# Substitutions at the interface between a nanobody and a Fic family protein

The target is a bacterial Fic family protein, and the sequence shown may be one domain of it.

Target sequence: MTFPVSEQVTEQVKKLVKVLDKEMDRQEIQNKLGLSHRENFRSNYLKPALNVGFVEMTIPDKPNSSLQKYRLTILGKQLKGKL

The binder is a nanobody (VHH) with three antigen-binding loops, CDR1 to CDR3.

Starting design: QVQLQQSGGGLVQAGGSLRLSCAASGRTSSVNNVGWFRQAPGKEREFVGGILFSFDLTTYADSVRGRFTISRDDAKATVYLQMNSLKPEDTAVYYCATAPYFASILKQSPDTIWGQGTQVTVSS

Predicted starting complex, target first:
Amino acid sequence: MTFPVSEQVTEQVKKLVKVLDKEMDRQEIQNKLGLSHRENFRSNYLKPALNVGFVEMTIPDKPNSSLQKYRLTILGKQLKGKL
Amino acid sequence: QVQLQQSGGGLVQAGGSLRLSCAASGRTSSVNNVGWFRQAPGKEREFVGGILFSFDLTTYADSVRGRFTISRDDAKATVYLQMNSLKPEDTAVYYCATAPYFASILKQSPDTIWGQGTQVTVSS
Repeated sequence: MTFPVSEQVTEQVKKLVKVLDKEMDRQEIQNKLGLSHRENFRSNYLKPALNVGFVEMTIPDKPNSSLQKYRLTILGKQLKGKL
Repeated sequence: QVQLQQSGGGLVQAGGSLRLSCAASGRTSSVNNVGWFRQAPGKEREFVGGILFSFDLTTYADSVRGRFTISRDDAKATVYLQMNSLKPEDTAVYYCATAPYFASILKQSPDTIWGQGTQVTVSS
């Protein structure tokens, strides 16, 4: 068999990548996405984007920090440029 | 269960080129990323470059950018590392790897699957 042909990047992850600019905290990102439910954002947008490697934390050793922000990785910027 | 088989290494003069191959077998439909690493004697394994199959996104370490190119042949389930303008400091054992998530490769997490390694030696 061959390598996969199906898309493995969800629409939710694409939307997150499109709105993320410089460094943004969780609330800023949720506001830009029009999302009010924190768990929906975390489970369907943020965690998948972190796992794939498009988004990274600015304070990775303190994931629950009140100062935490998020930014695009090099791969995330490349994806954004193709959307 | 995926296995990665490497080939294409060897001895080459500085300024030369080599192409490394990383052929996947087993559940190749589950492979969505490949990373390349290298380890020189006495040094830690370092990231060289990688490809995420979605959108063919590639990234490279600064030390190889512009000289190395990653490509793939889906019909052969194979990823290539084309190495041009080789320097003696590129001498290392090269490894390909895959994982469920690309971020896991960068961390070299335990769920990473590694090829067996291929020696590349660049003589002056």

The site spans helices and loops of the target, with nonpolar residues such as Phe54, Leu75 and Leu79 alongside the polar Asn51, Gln78 and Lys82. The starting design also reaches the target's N-terminal segment. Numbering is sequential along each chain and follows no antibody scheme.

All structures, and all judgments of whether binding rises, falls or holds, are computed rather than measured. Each variant is made from and compared with the running best, initially the starting design.

## CDR2 and CDR3 contacts across the site

The first variant is L57F+Y101G. Binder Leu57 in CDR2 rests against target Phe54, Gln78, Leu79 and Lys82, while Tyr101 in CDR3 lies against target Asn51. By prediction, the pair probably impairs binding, and the starting design is kept. The variant has no reliable pose, so contacts cannot show which substitution is responsible.

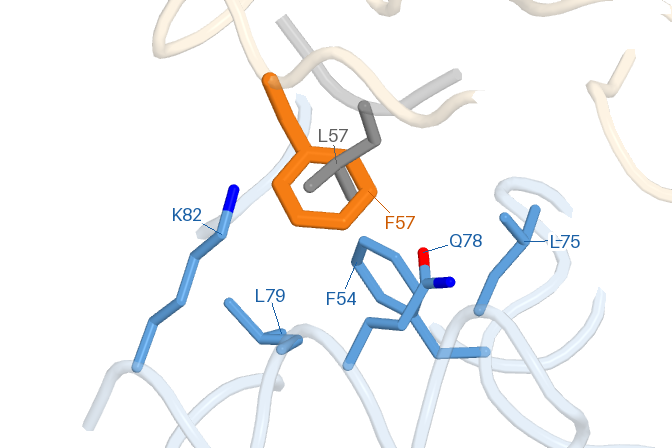
L57F beside target Phe54, Leu75, Gln78, Leu79 and Lys82, with the old side chain gray, the new one orange and target residues blue. Here and below, any dashes link polar atoms that lie close in one sampled model; the description keeps to bonds found in a majority of the models.

F102G+A103V alters neighbors in CDR3. Phe102 contacts target Leu75, and Ala103 grazes the target stretch from Leu50 to Gly53. Modeling suggests that the binder loses much of its affinity, and the pair is dropped. No dependable placement emerges. Removing the ring may cost nonpolar contact, and branched valine may crowd the target, but the effects are not separated.

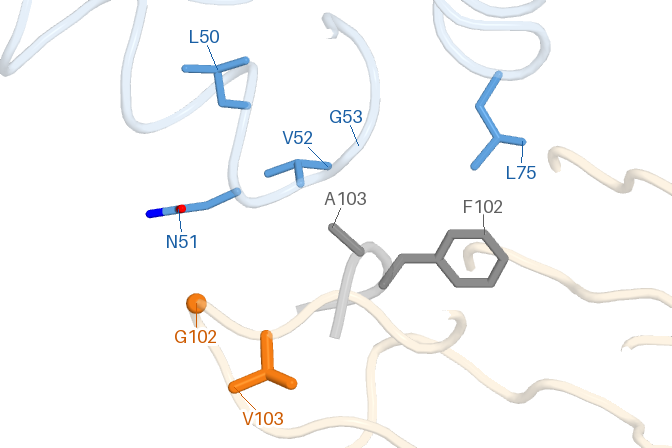
F102G+A103V laid onto the earlier design's pose, with target Leu50 to Gly53 and Leu75.

S54P+T58Q replaces two hydrogen-bonding residues of CDR2. Ser54 bonds to the backbone of target Gln8, and the backbone of Thr58 bonds to target Gln78. The predicted hold on the target is neither tighter nor looser, so the running best stands. Pro54 trades the hydrogen bond for contact with target Val5, while Gln58 keeps the backbone bond, which needs no particular side chain. New contacts from binder Ser29 to target Pro4, and from binder Pro100 and Tyr101 to target Gln8, may offset the lost bond.

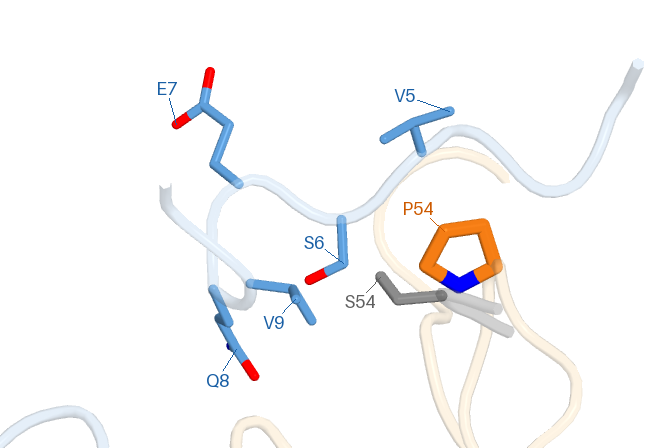
S54P beside the target segment from Val5 to Val9.

T58F+Y101T changes binder Thr58, backbone-bonded to target Gln78, and Tyr101, which contacts target Asn51. The pair is expected to render the binder far less potent at binding and is set aside. The complex cannot be modeled with confidence, and the former contacts do not explain so large a loss.

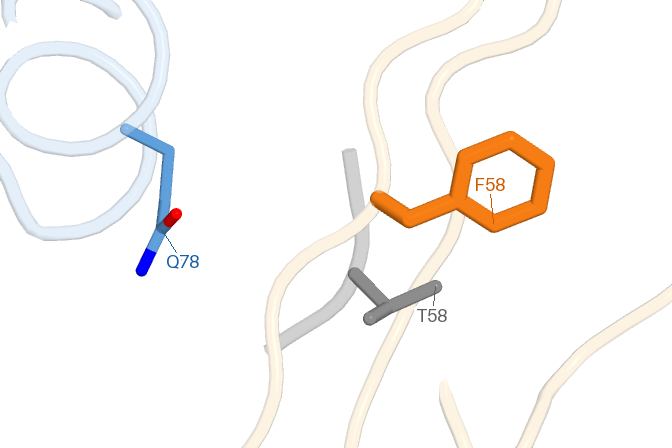
T58F beside target Gln78.

In V31G+A103I, binder Val31 of CDR1 starts against target Phe3, and Ala103 skims target Leu50 to Gly53. What the pair does, in the model, is sharply reduce binding, and it is not retained. The pose is uncertain. A larger residue at binder position 103 again accompanies a large loss, suggesting limited room there, although removal of the valine may also contribute.

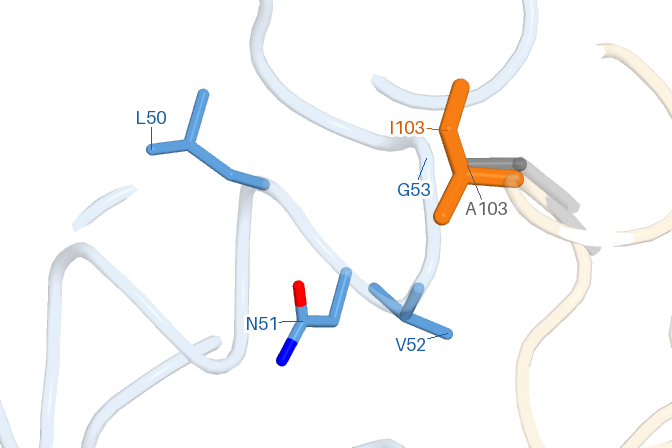
A103I beside target Leu50, Asn51, Val52 and Gly53.

L52Y+L57G replaces two binder leucines that meet target Phe54, with Leu57 also reaching Gln78, Leu79 and Lys82. According to the model, the pair likely diminishes binding, so both leucines stay. No trustworthy pose is available. Glycine plausibly leaves the nonpolar patch uncovered, and tyrosine may be too bulky for its place.

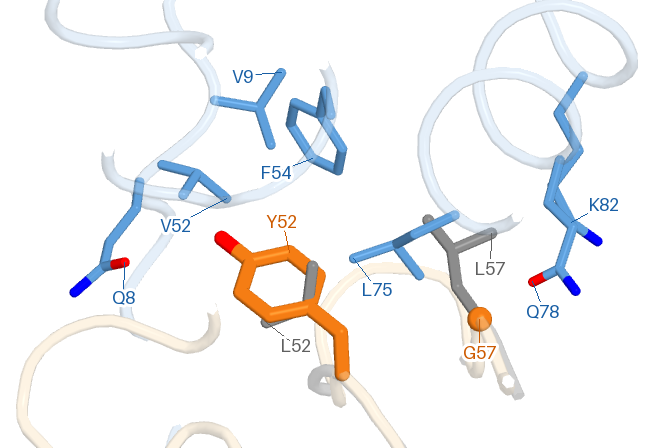
L52Y+L57G with target residues including Val52, Phe54, Leu75 and Gln78.

S54N+Y101F changes binder Ser54, bonded to the backbone of target Gln8, and removes the hydroxyl from Tyr101, which lies against target Asn51. In the prediction, this probably improves binding greatly, and the variant becomes the running best. Asn54 bonds to the backbone of target Val5, and Phe101 keeps the Asn51 contact. Binder Leu52 now reaches target Leu75, and binder Phe55 gains target Thr10 and Val13. Meanwhile, binder Ala24 and Asp74 lose target Phe3, and binder Thr28 loses its bond to target Thr2. Better seating of CDR2 against the helices may outweigh those N-terminal contacts, though neither substitution can be credited alone.

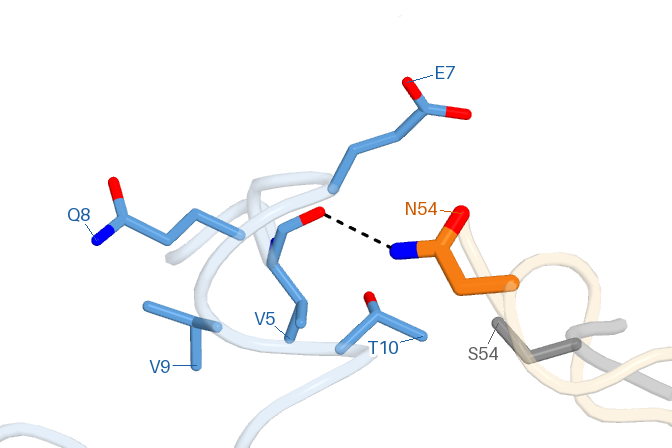
S54N beside target Val5, Glu7, Gln8, Val9 and Thr10.

## The nonpolar patch and the edge at target Asn51

L57F+A103L is made with Asn54 and Phe101 in place. Here binder Leu57 contacts target Phe54, Leu75, Gln78 and Leu79, and Ala103 is hydrogen-bonded, backbone to backbone, with target Asn51 and Val52. Modeling indicates a large loss of affinity, and the pair is discarded. The binder has no settled placement. Backbone pairing requires a close approach, which leucine at position 103 may obstruct, but the ring at position 57 could share responsibility.

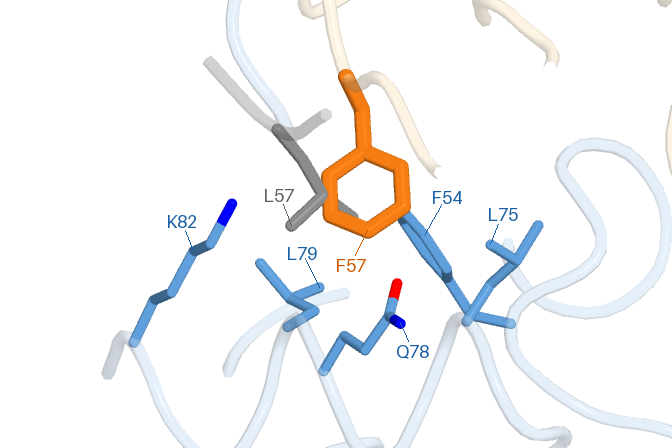
L57F among target Phe54, Leu75, Gln78, Leu79 and Lys82.

L52I+L57F combines the same Leu57 substitution with a change to binder Leu52, which rests on target Phe54 and Leu75. The computed hold is much looser, and the running best is unchanged. Ile52 keeps only target Phe54, while Phe57 retains the leucine's partners and adds target Lys82. Binder Phe55 gains target Val9 but loses Thr10, Val13 and Val52. One reading is that the larger ring adds local contact at the cost of displacing Phe55.

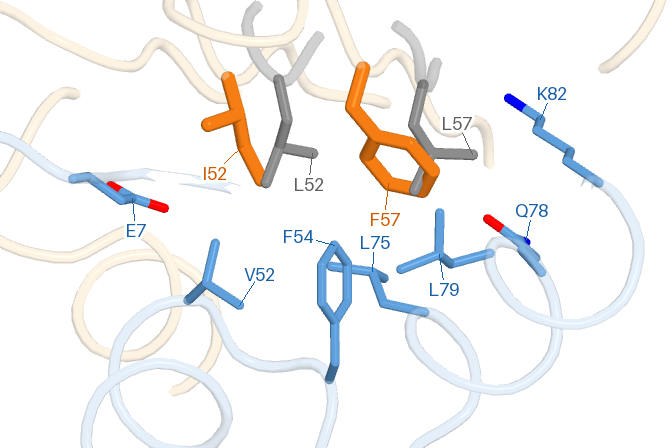
L52I+L57F with target residues including Val52, Phe54, Leu75, Leu79 and Lys82.

F55L+F101Y replaces binder Phe55, which sits among target Thr10, Val13, Lys14, Val52, Phe54 and Leu79, and returns Phe101, next to target Asn51, to tyrosine. The pair is predicted to make the binder far less potent at binding and is not kept. No reliable pose results. Leucine may fill this largely nonpolar pocket less completely than a ring, although the restored hydroxyl may matter too.

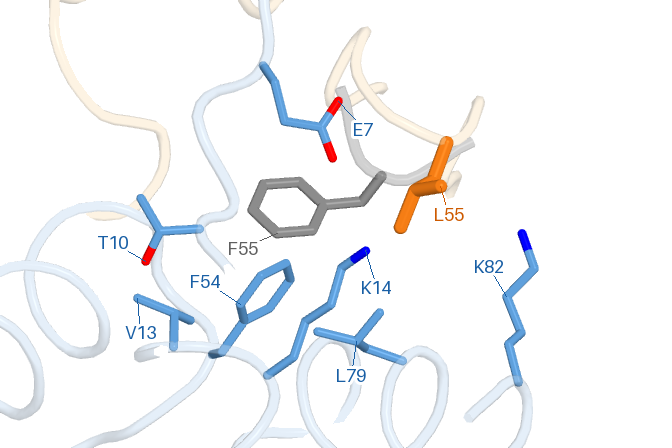
F55L with target residues including Thr10, Val13, Lys14, Phe54 and Leu79.

N54V+L57K changes binder Asn54, bonded to the backbone of target Val5, and Leu57, on the patch around target Leu75 and Leu79. Its modeled effect is to reduce binding greatly, and it is dropped. The geometry is unresolved. Valine has no side-chain hydrogen-bonding group, and lysine brings a charge to a nonpolar surface near target Lys82, so either could be costly.

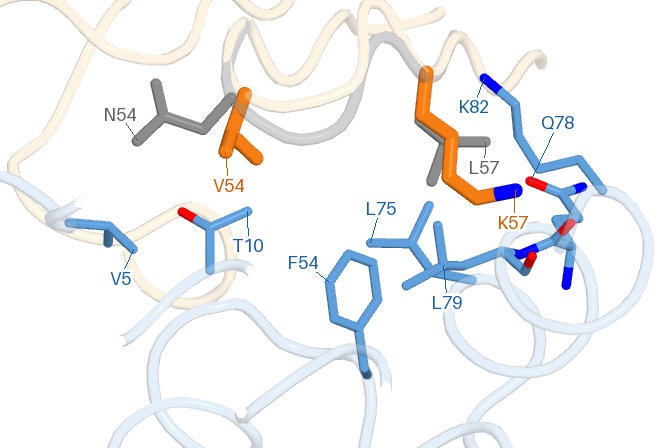
N54V+L57K laid onto the earlier design's pose, with target residues including Val5, Phe54, Leu75, Leu79 and Lys82.

In S30N+F101L, binder Ser30 of CDR1 starts in marginal contact with target Thr2, and Phe101 lies against target Asn51. From what the model says, the pair likely diminishes binding by a wide margin, so the running best stands. The variant cannot be placed with confidence, and these modest contacts offer no clear explanation.

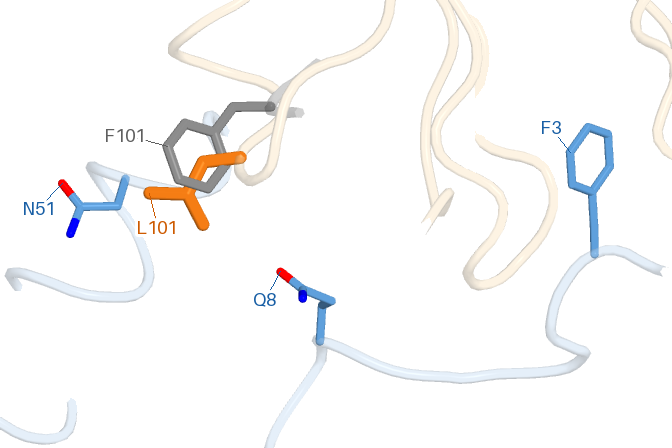
F101L with target Phe3, Gln8 and Asn51.

L52I+F101G changes binder Leu52, on target Phe54 and Leu75, and removes the Phe101 side chain from beside target Asn51. The prediction is that it probably improves binding, and it becomes the running best. Ile52 keeps both partners and adds target Val52. Gly101 hardly meets target Asn51, but binder Phe102 gains a backbone-to-backbone hydrogen bond with that residue. Glycine's flexibility may let CDR3 pair more closely with the target backbone, though the credit cannot be divided. Ile52 and Gly101 each appeared earlier alongside L57F, which casts suspicion on Phe57 in those losses.

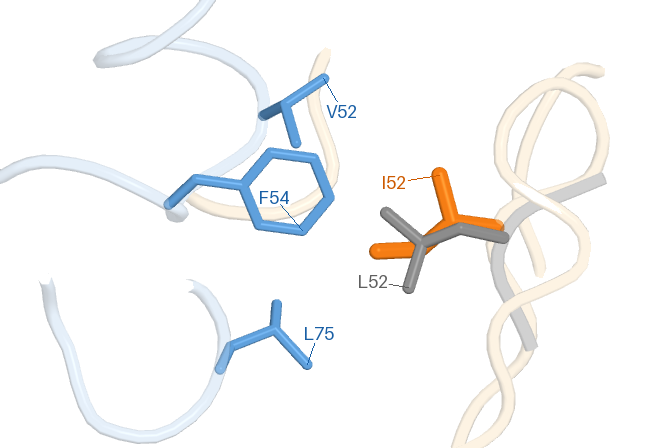
L52I beside target Val52, Phe54 and Leu75.

## CDR2 along target Gln78 and Lys82

N32S+D56E is made on the design carrying Ile52, Asn54 and Gly101. Binder Asn32 has no persistent target contact here, and the backbone of Asp56 bonds to target Lys82. Modeling suggests that the binder retains about the same affinity, and the pair is not adopted. Ser32 likewise has no steady partner, and Glu56 preserves both the backbone bond and the negative charge, consistent with a neutral exchange.

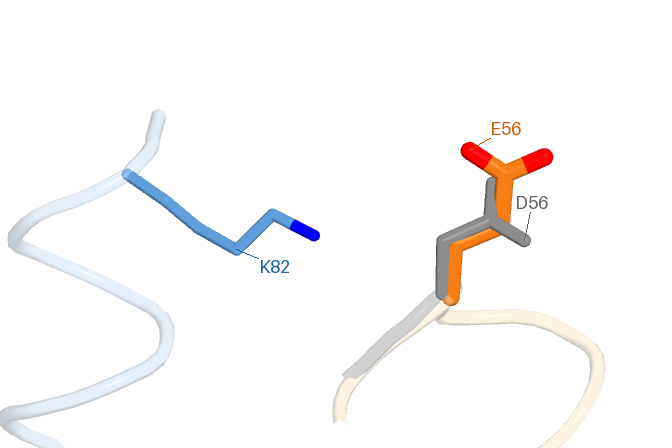
D56E beside target Lys82.

D56E+T59L repeats the substitution next to target Lys82 and replaces binder Thr59, which touches target Leu75 and hydrogen-bonds to Gln78. The predicted hold is much looser, and the running best is kept. Glu56 maintains its backbone bond, while Leu59 still meets Leu75 but loses the Gln78 bond. Because D56E is tolerated in the preceding variant, T59L is the likely cause, presumably through loss of the threonine hydroxyl.

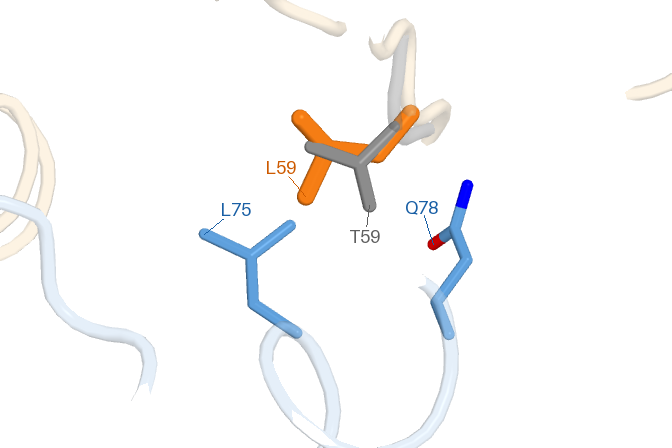
T59L beside target Leu75 and Gln78.

L57Y+P100H changes binder Leu57, against target Phe54, Leu75, Gln78 and Leu79, and Pro100 in CDR3, which has no lasting target contact. The pair is expected to leave the binder less potent at binding and is not carried forward. Tyr57 keeps the leucine's partners and adds hydrogen bonds to target Gln78 and the Leu75 backbone, while His100 finds no steady partner. However, the pose shifts: binder Ile52 loses target Leu75, and the backbones of binder Asp56 and Thr58 lose their bonds to target Lys82 and Gln78. The new bonds apparently do not repay these losses, and replacing the proline may also contribute.

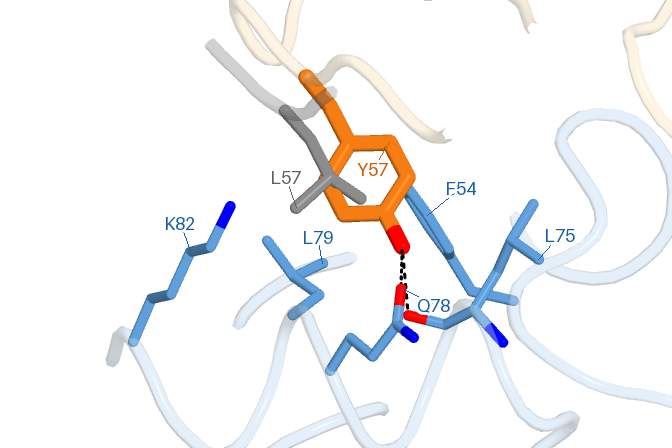
L57Y among target Phe54, Leu75, Gln78, Leu79 and Lys82.

## The interface as a whole

The best design overall is L52I+S54N+Y101G relative to the start. It is predicted to bind far better than the starting design, and its interface is modeled with confidence.

Final design: QVQLQQSGGGLVQAGGSLRLSCAASGRTSSVNNVGWFRQAPGKEREFVGGIIFNFDLTTYADSVRGRFTISRDDAKATVYLQMNSLKPEDTAVYYCATAPGFASILKQSPDTIWGQGTQVTVSS

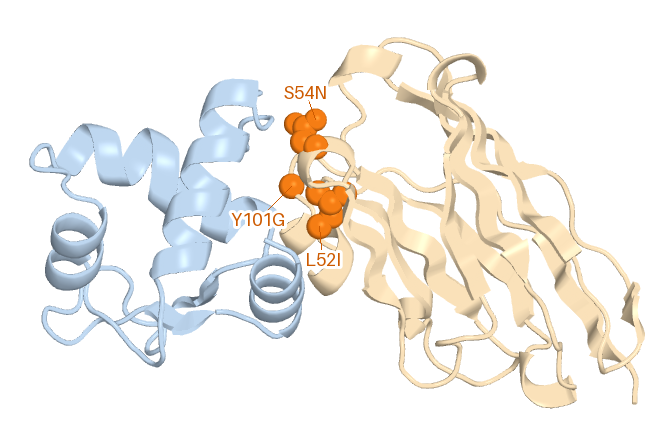
The whole final complex, with the target pale blue, the binder pale orange and side chains that differ from the start as orange spheres.

The predictions favor a binder whose CDR2 covers the target's nonpolar surface with well-fitted side chains: isoleucine at position 52 against target Val52, Phe54 and Leu75, phenylalanine at 55 toward Thr10, Val13 and Lys14, and leucine at 57 against Leu75 and Leu79. Around this core, they favor asparagine at binder position 54 to bond with the target Val5 backbone, and threonine at 59 to bond with target Gln78. Binder positions 56 and 58 act through their backbones and accept glutamate and glutamine, respectively. In CDR3, the favored run is Gly101, Phe102 and Ala103, with the latter two backbone-paired to target Asn51 and the ring against target Val52 and Leu75.

The predictions disfavor aromatic residues, lysine or glycine at binder position 57, larger residues at 103, leucine at 59, and removal of the rings at 55 or 102. Because every variant carries two substitutions, these preferences for individual positions remain inferences.